Client: The target is a DUF3024 domain-containing protein from Alphaproteobacteria: MYDLRMLYDETVARIEAFDDANGGGVGSYKNKGSCHLYLLETEAPIARLKPTGNGDEVRLGYWSHRRKWEDIDDMGGVVMPLDDALEFIANEAIFWTWT

The starting design is an 84-residue minibinder: HEKTKEEKIREEAEELIEHLKEIFSRAIGKLRNGTLSEIQYKLYRKMSIDDLDHFKELIIELGGDEDLVKIAKEFEDDFNYIFN

Predicted complex (target, then binder):
């Protein structure tokens, strides 16, 4: 019983490849169309990446102290190509300060 | 022994204070040396609004603690300086 849908999620696979290239330690999973990043060591949320359906574009979200995912901007969020979002998250200390 | 409701609220308020301090410290530094990007501006602004709104709700739940009200006013001044 082999389910090809279990083989990959392209966005999750690219996130894992990026993490492997940057030393590891970040887990990811998909829930209701969004990819959620978390710190493997503590399970703390890092960021949410929601594919927009336009190429590899994603909308970036953060985990608030209300224990809810929030978009970065009120006007439909901040969107960018997946690799740019991963690079921003990796280099923006505020995503990592409270993890 | 489990924490009381008041103890949980005060702990959460202190976490928000530290988080807001970190956001403002990073934002002020980047603003003053001209390195605050548009994406960082949007991120820090949104996080600050969410944290400040939550902090004010906790102050109300605590019955208007005078020290915390003063801290909230200082954060509002800093927010306006940085983002407005």
């Amino acid at each position: 019983m082999y389910d090809l849908r279990m083989l990959y999620d392209e966005t999750v696979a690219r996130i894992e490849a990026f993490d492997d290239a940057n030393g590891g330690g970040v887990g990811s999973y998909k829930n209701k169309g969004s990819c959620h990043l978390y710190l493997l060591e503590t399970e703390a949320p890092i960021a949410r990446l929601k594919p927009t359906g336009n190429g590899d574009e994603v909308r970036l979200g953060y985990w608030s102290h209300r224990r809810k995912w929030e978009d970065i901007d009120d006007m439909g969020g901040v969107v960018m190509p997946l690799d740019d979002a991963l690079e921003f998250i990796a280099n923006e200390a505020i995503f990592w300060t409270w993890t | 022994h489990e924490k009381t409701k008041e103890e949980k609220i005060r702990e959460e308020a202190e976490e928000l204070i530290e988080h807001l301090k970190e956001i403002f410290s990073r934002a002020i530094g980047k603003l003053r040396n001209g390195t605050l990007s548009e994406i960082q501006y949007k991120l820090y602004r949104k996080m600050s609004i969410d944290d400040l709104d939550h902090f004010k709700e906790l102050i109300i739940e605590l019955g208007g603690d005078e020290d915390l009200v003063k801290i909230a006013k200082e954060f509002e001044d800093d927010f306006n300086y940085i983002f407005n």

How does it sit?

Consultant: All structures and binding outcomes here are computed, not measured. On binder helix 2, Ile39, Leu43 and Met47 cover a hydrophobic target patch that includes Ile72, Val78, Phe88 and Ile94. Binder Gln40 and Tyr44 hydrogen-bond to target Glu92, while binder Lys46 and Glu57 form salt bridges with target Glu70 and Arg66, respectively. Helix 1 rests against target His65 and Trp98.

Client: Taking that as the parent sequence, what do R26H and D51L do?

Consultant: Predicted binding is essentially unchanged, so neither is kept. Binder His26 meets target Ile94, and binder Leu51 meets target His65 and Trp98, where the old side chains only grazed the surface. Packing lost elsewhere may offset this.

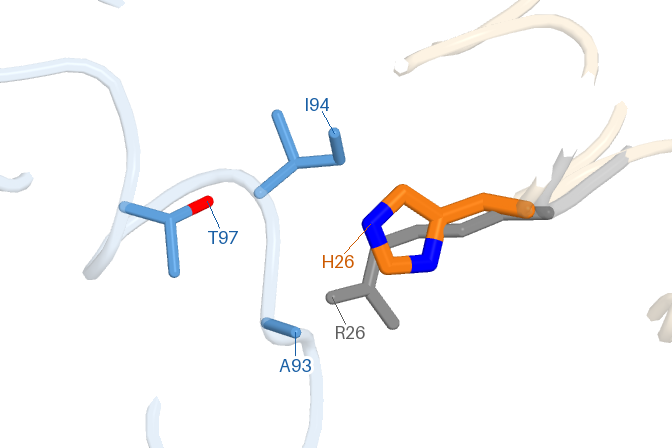
R26H near target Ala93, Ile94 and Thr97, with the old side chain gray, the new orange and target residues blue. Only one of the repeated predictions is pictured each time, with dashes for its possible hydrogen bonds; the text follows the consensus of the predictions, so the two can differ.

Client: And I39R with M47H?

Consultant: The modelled interface deteriorates sharply, with no reliable placement of the binder. Its Ile39 covered target Val78, Met80 and Phe88, and its Met47 covered target Tyr62 and Ile94. Polar replacements probably suit these greasy surfaces poorly.

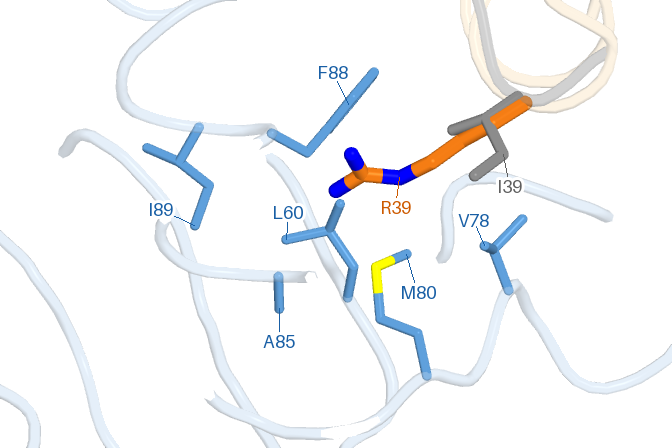
I39R laid onto the parent pose, near target Leu60, Val78, Met80, Ala85, Phe88 and Ile89.

Client: What about L43I with M47E?

Consultant: Predicted affinity is far lower, and the pose is uncertain. Isoleucine branches closer to the backbone than leucine, and glutamate brings charge to the hydrophobic patch. Either could be responsible.

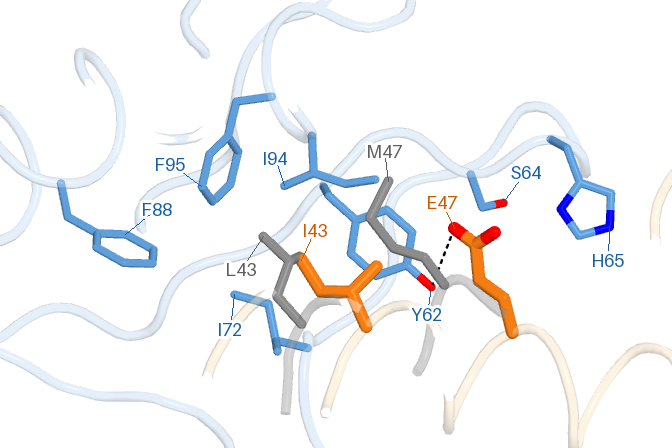
L43I and M47E near target Tyr62, Ser64, His65, Ile72, Phe88, Ile94 and Phe95.

Client: How do E22W and D50F fare?

Consultant: Predicted binding is greatly reduced. Binder residue 22 shifts from target Trp98 to Ala93 and Ile94. Binder Phe50 lies against target Glu70 and cannot make aspartate's hydrogen bond to target Tyr62. Binder Lys46 also loses its salt bridge, so lost polar contacts may contribute.

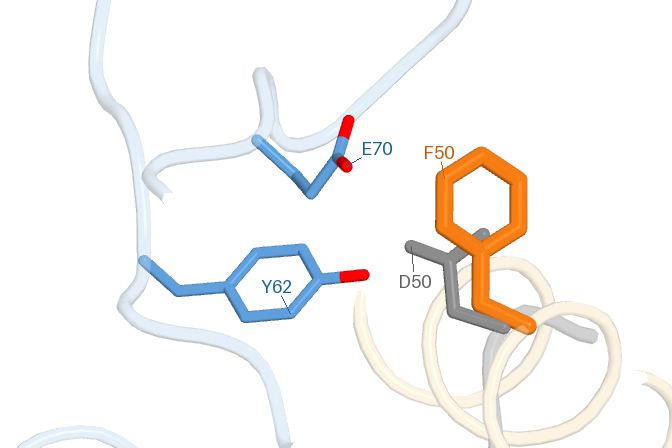
D50F beside target Tyr62 and Glu70.

Client: What does L43Q do alone?

Consultant: It is predicted to be strongly deleterious, leaving no dependable pose. Binder Leu43 nestles among target Ile72, Phe88, Ile94 and Phe95, where an amide would probably shed water without finding enough hydrogen-bond partners.

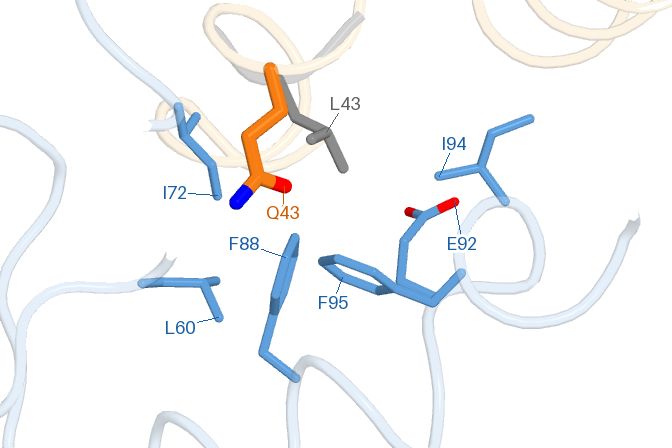
L43Q laid onto the parent pose, near target Leu60, Ile72, Phe88, Glu92, Ile94 and Phe95.

Client: And Q40K?

Consultant: Predicted affinity is much lower, and the binder's position is unresolved. Its Gln40 lay against target Phe88 while hydrogen-bonding to Glu92. Lysine offers that glutamate an opposite charge, so the amide's fit seems to matter more than charge.

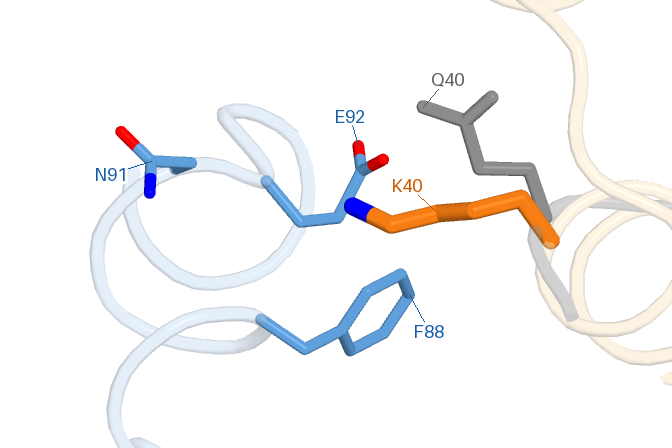
Q40K laid onto the parent pose, near target Phe88, Asn91 and Glu92.

Client: What happens with H54Y?

Consultant: The modelled interface improves, and this becomes the parent sequence. On helix 2, histidine touched only target Arg66; the larger tyrosine also reaches target His65, plausibly covering that loop better. Binder Glu12 gains a salt bridge to target Arg67, and binder Asp51 a hydrogen bond to target His65.

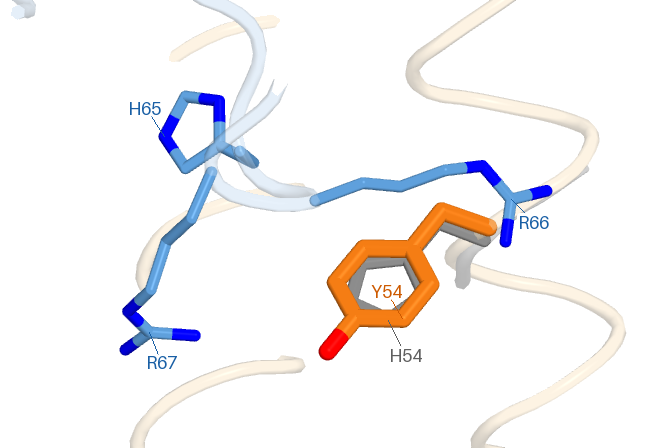
H54Y beside target His65, Arg66 and Arg67.

Client: How about K8E?

Consultant: It is predicted to be neutral and is not kept. Neither side chain at this helix 1 position makes lasting contact with the target.

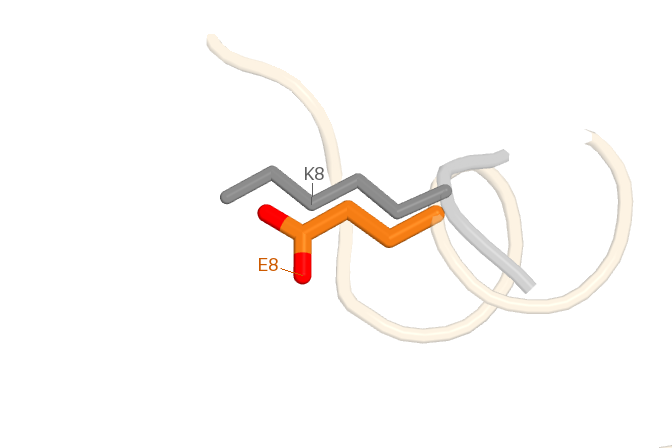
K8E, with no target residue close enough to draw.

Client: And L16H?

Consultant: This is expected to reduce affinity greatly. Both side chains touch target His65, but binder His19 stops packing there and binder Glu12 loses its salt bridge. Leucine may seat helix 1 better.

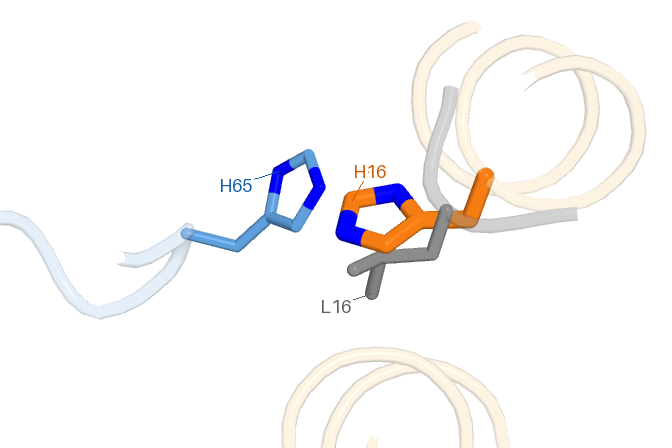
L16H beside target His65.

Client: What comes of K42R with K46M?

Consultant: Predicted binding is reduced. Binder Arg42 retains contact with target Val78 and adds a hydrogen bond to the target's Gly77 backbone. Binder Met46 touches target Ile72 and Asp74 but cannot pair with Glu70. Losing that salt bridge and binder Glu12's may outweigh the gains.

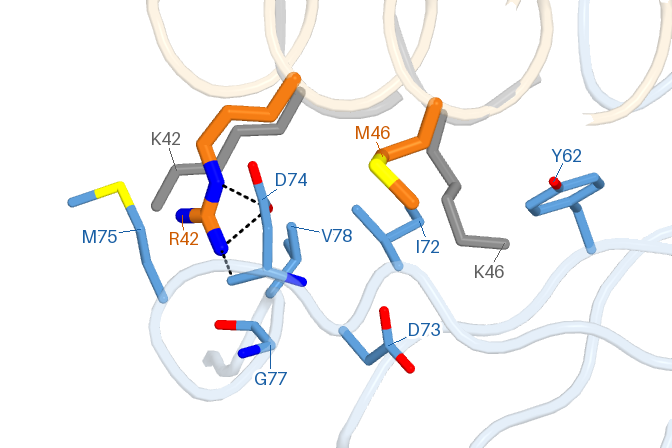
K46M and K42R near target Tyr62, Ile72, Asp73, Asp74, Met75, Gly77 and Val78.

Client: And the trial combining E15Y, D50L and E57Q?

Consultant: The modelled interface deteriorates. Binder Tyr15 gains packing against target His65 and Trp98, but binder Leu50 forfeits the hydrogen bond to target Tyr62, and binder Gln57 the salt bridge to target Arg66. Their effects cannot be separated here.

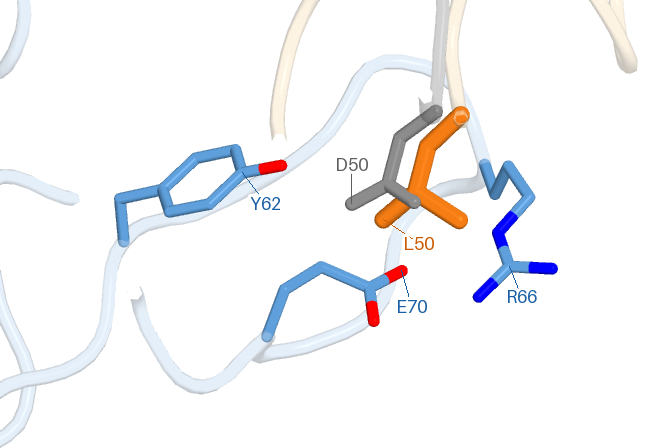
D50L near target Tyr62, Arg66 and Glu70.

Client: What about E22S with K46E?

Consultant: Predicted affinity is far lower. Binder Ser22 gives up only glancing contacts, whereas binder Glu46 loses the bridge to target Glu70 and sits near target Asp74. Repulsion from this acidic stretch is a likely contributor.

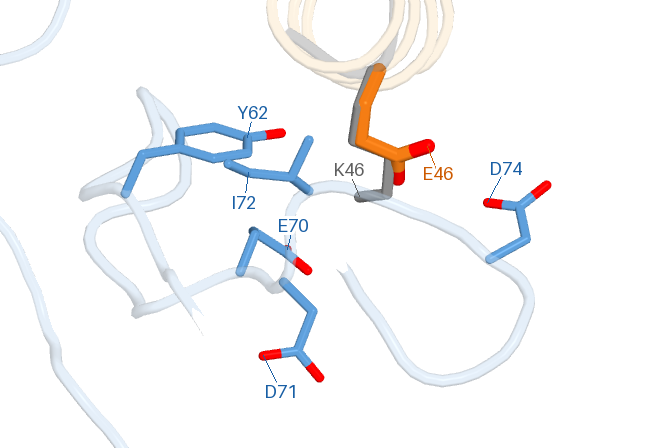
K46E near target Tyr62, Glu70, Asp71, Ile72 and Asp74.

Client: How do H19S, S37T and D67E do together?

Consultant: Predicted binding is improved, and all three join the parent sequence. Binder Ser19 keeps histidine's contact with target Trp98 but not His65, while binder Arg26 settles against target Ala93 and Ile94 and hydrogen-bonds to Thr97. Binder positions 37, in a loop, and 67, in helix 3, stay off the interface. A smaller residue 19 might let helix 1 approach, but no replacement is isolated.

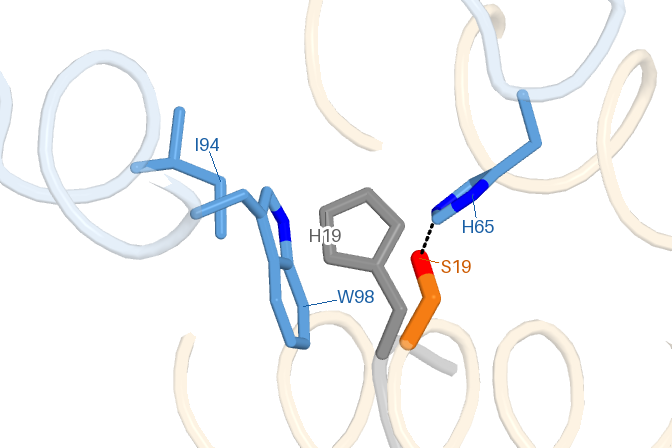
H19S near target His65, Ile94 and Trp98.

Client: And K30Y with K46S?

Consultant: The pair is expected to enhance affinity and is carried forward. On helix 1, Tyr30 packs against and hydrogen-bonds to target Glu92, where lysine made no stable contact. Binder Ser46 trades the salt bridge for hydrogen bonds to the target's Asp73 backbone and, through its own backbone, target Tyr62. Binder Asp50 switches from target Tyr62 to Arg66. The bridge to target Glu70 thus appears dispensable in this combination.

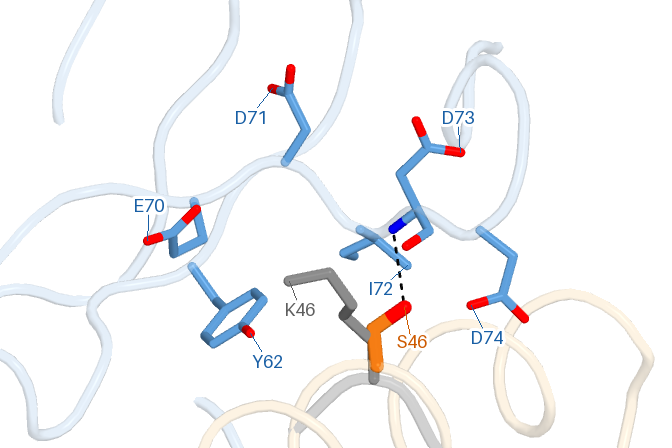
K46S near target Tyr62, Glu70, Asp71, Ile72, Asp73 and Asp74.

Client: What does D50N do?

Consultant: Predicted binding is about the same, so aspartate stays. Asparagine hydrogen-bonds to target Arg66 and Glu70, perhaps balancing a lost salt bridge with the former against relieved repulsion from the latter.

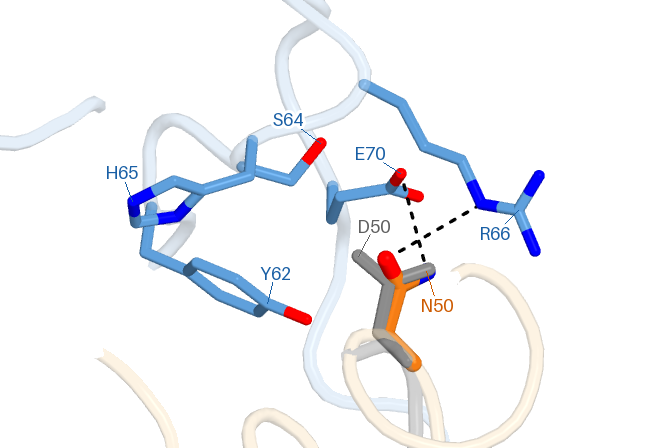
D50N near target Tyr62, Ser64, His65, Arg66 and Glu70.

Client: And D50W?

Consultant: That replacement is predicted to be deleterious. Tryptophan lies against target Arg66 and Glu70 without the salt bridge, and binder Ser46 loses its bond to target Tyr62. A bulky ring seems ill suited to this polar site.

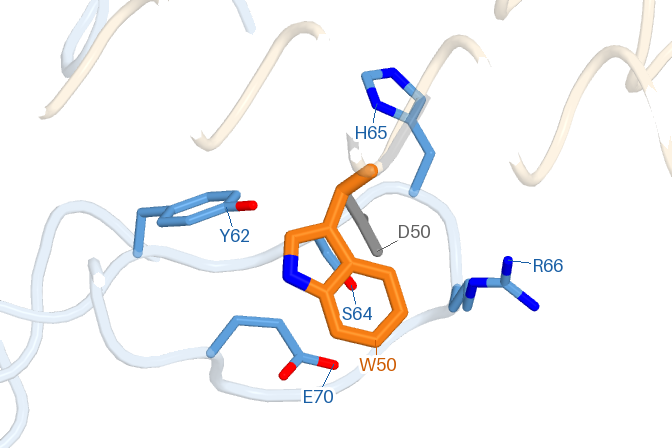
D50W near target Tyr62, Ser64, His65, Arg66 and Glu70.

Client: What about E57M?

Consultant: Predicted affinity is effectively unchanged, and the parent sequence stands. Methionine loses the salt bridge to target Arg66 and gains no contact, suggesting that this bridge contributes little.

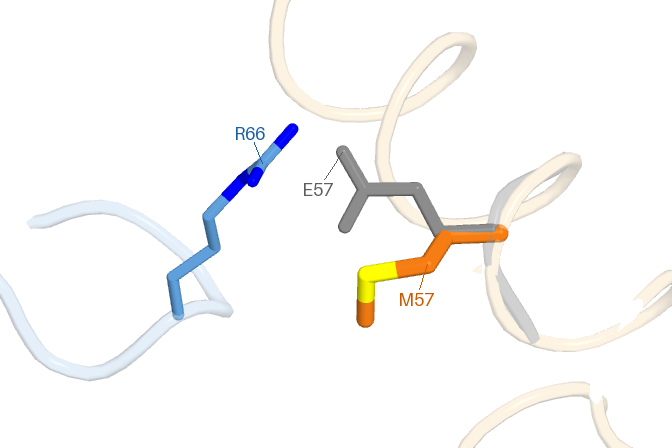
E57M near target Arg66.

Client: How does E22R fare?

Consultant: Predicted affinity is lower. Binder Glu22 rested on target Thr97 and Trp98, whereas arginine only brushes Thr97. Binder Ser19 and Ile23 also leave target Trp98, suggesting that helix 1 loosens.

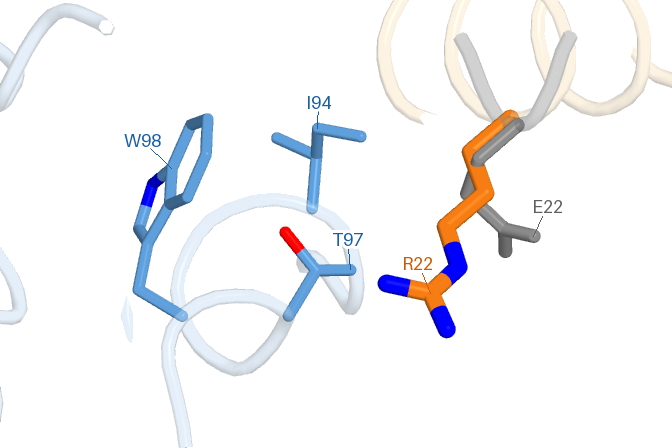
E22R near target Ile94, Thr97 and Trp98.

Client: Which design is best overall?

Consultant: The one carrying H19S, K30Y, S37T, K46S, H54Y and D67E. Its interface is confidently modelled, and predicted binding is greatly improved over the start.

Its sequence is: HEKTKEEKIREEAEELIESLKEIFSRAIGYLRNGTLTEIQYKLYRSMSIDDLDYFKELIIELGGDEELVKIAKEFEDDFNYIFN

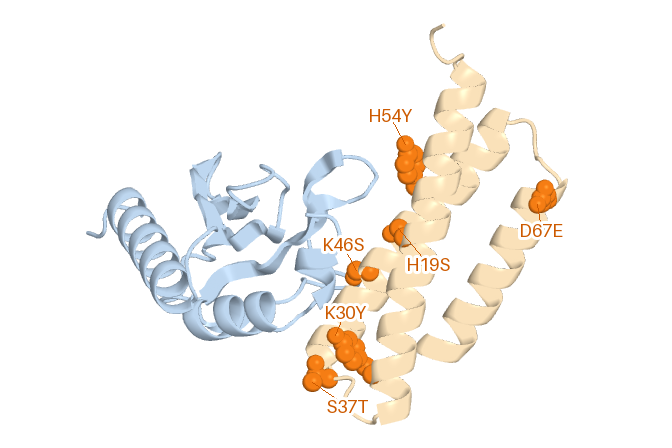
The final complex, with the target pale blue, the binder pale orange and changed side chains as orange spheres.

Client: What does this target want from a binder?

Consultant: The predictions favor a hydrophobic core of binder Ile39, Leu43 and Met47, with the clearest evidence for Leu43. Beside it, they favor neutral hydrogen-bond donors, binder Gln40, Tyr44 and Tyr30, around target Glu92, and binder Tyr54 against target His65 and Arg66. Helix 1 does best with Leu16 on target His65 and Glu22 on target Trp98. Serines at binder positions 19 and 46 suit the combinations tried, and position 50 prefers a small polar residue, aspartate or asparagine. Binder positions 8 and 57 appear tolerant.

The predictions argue against polar or charged residues in the core and, on the binder, histidine at 16, arginine at 22, lysine at 40, glutamate at 46 and large hydrophobic side chains at 50, though some of these are seen only alongside other replacements.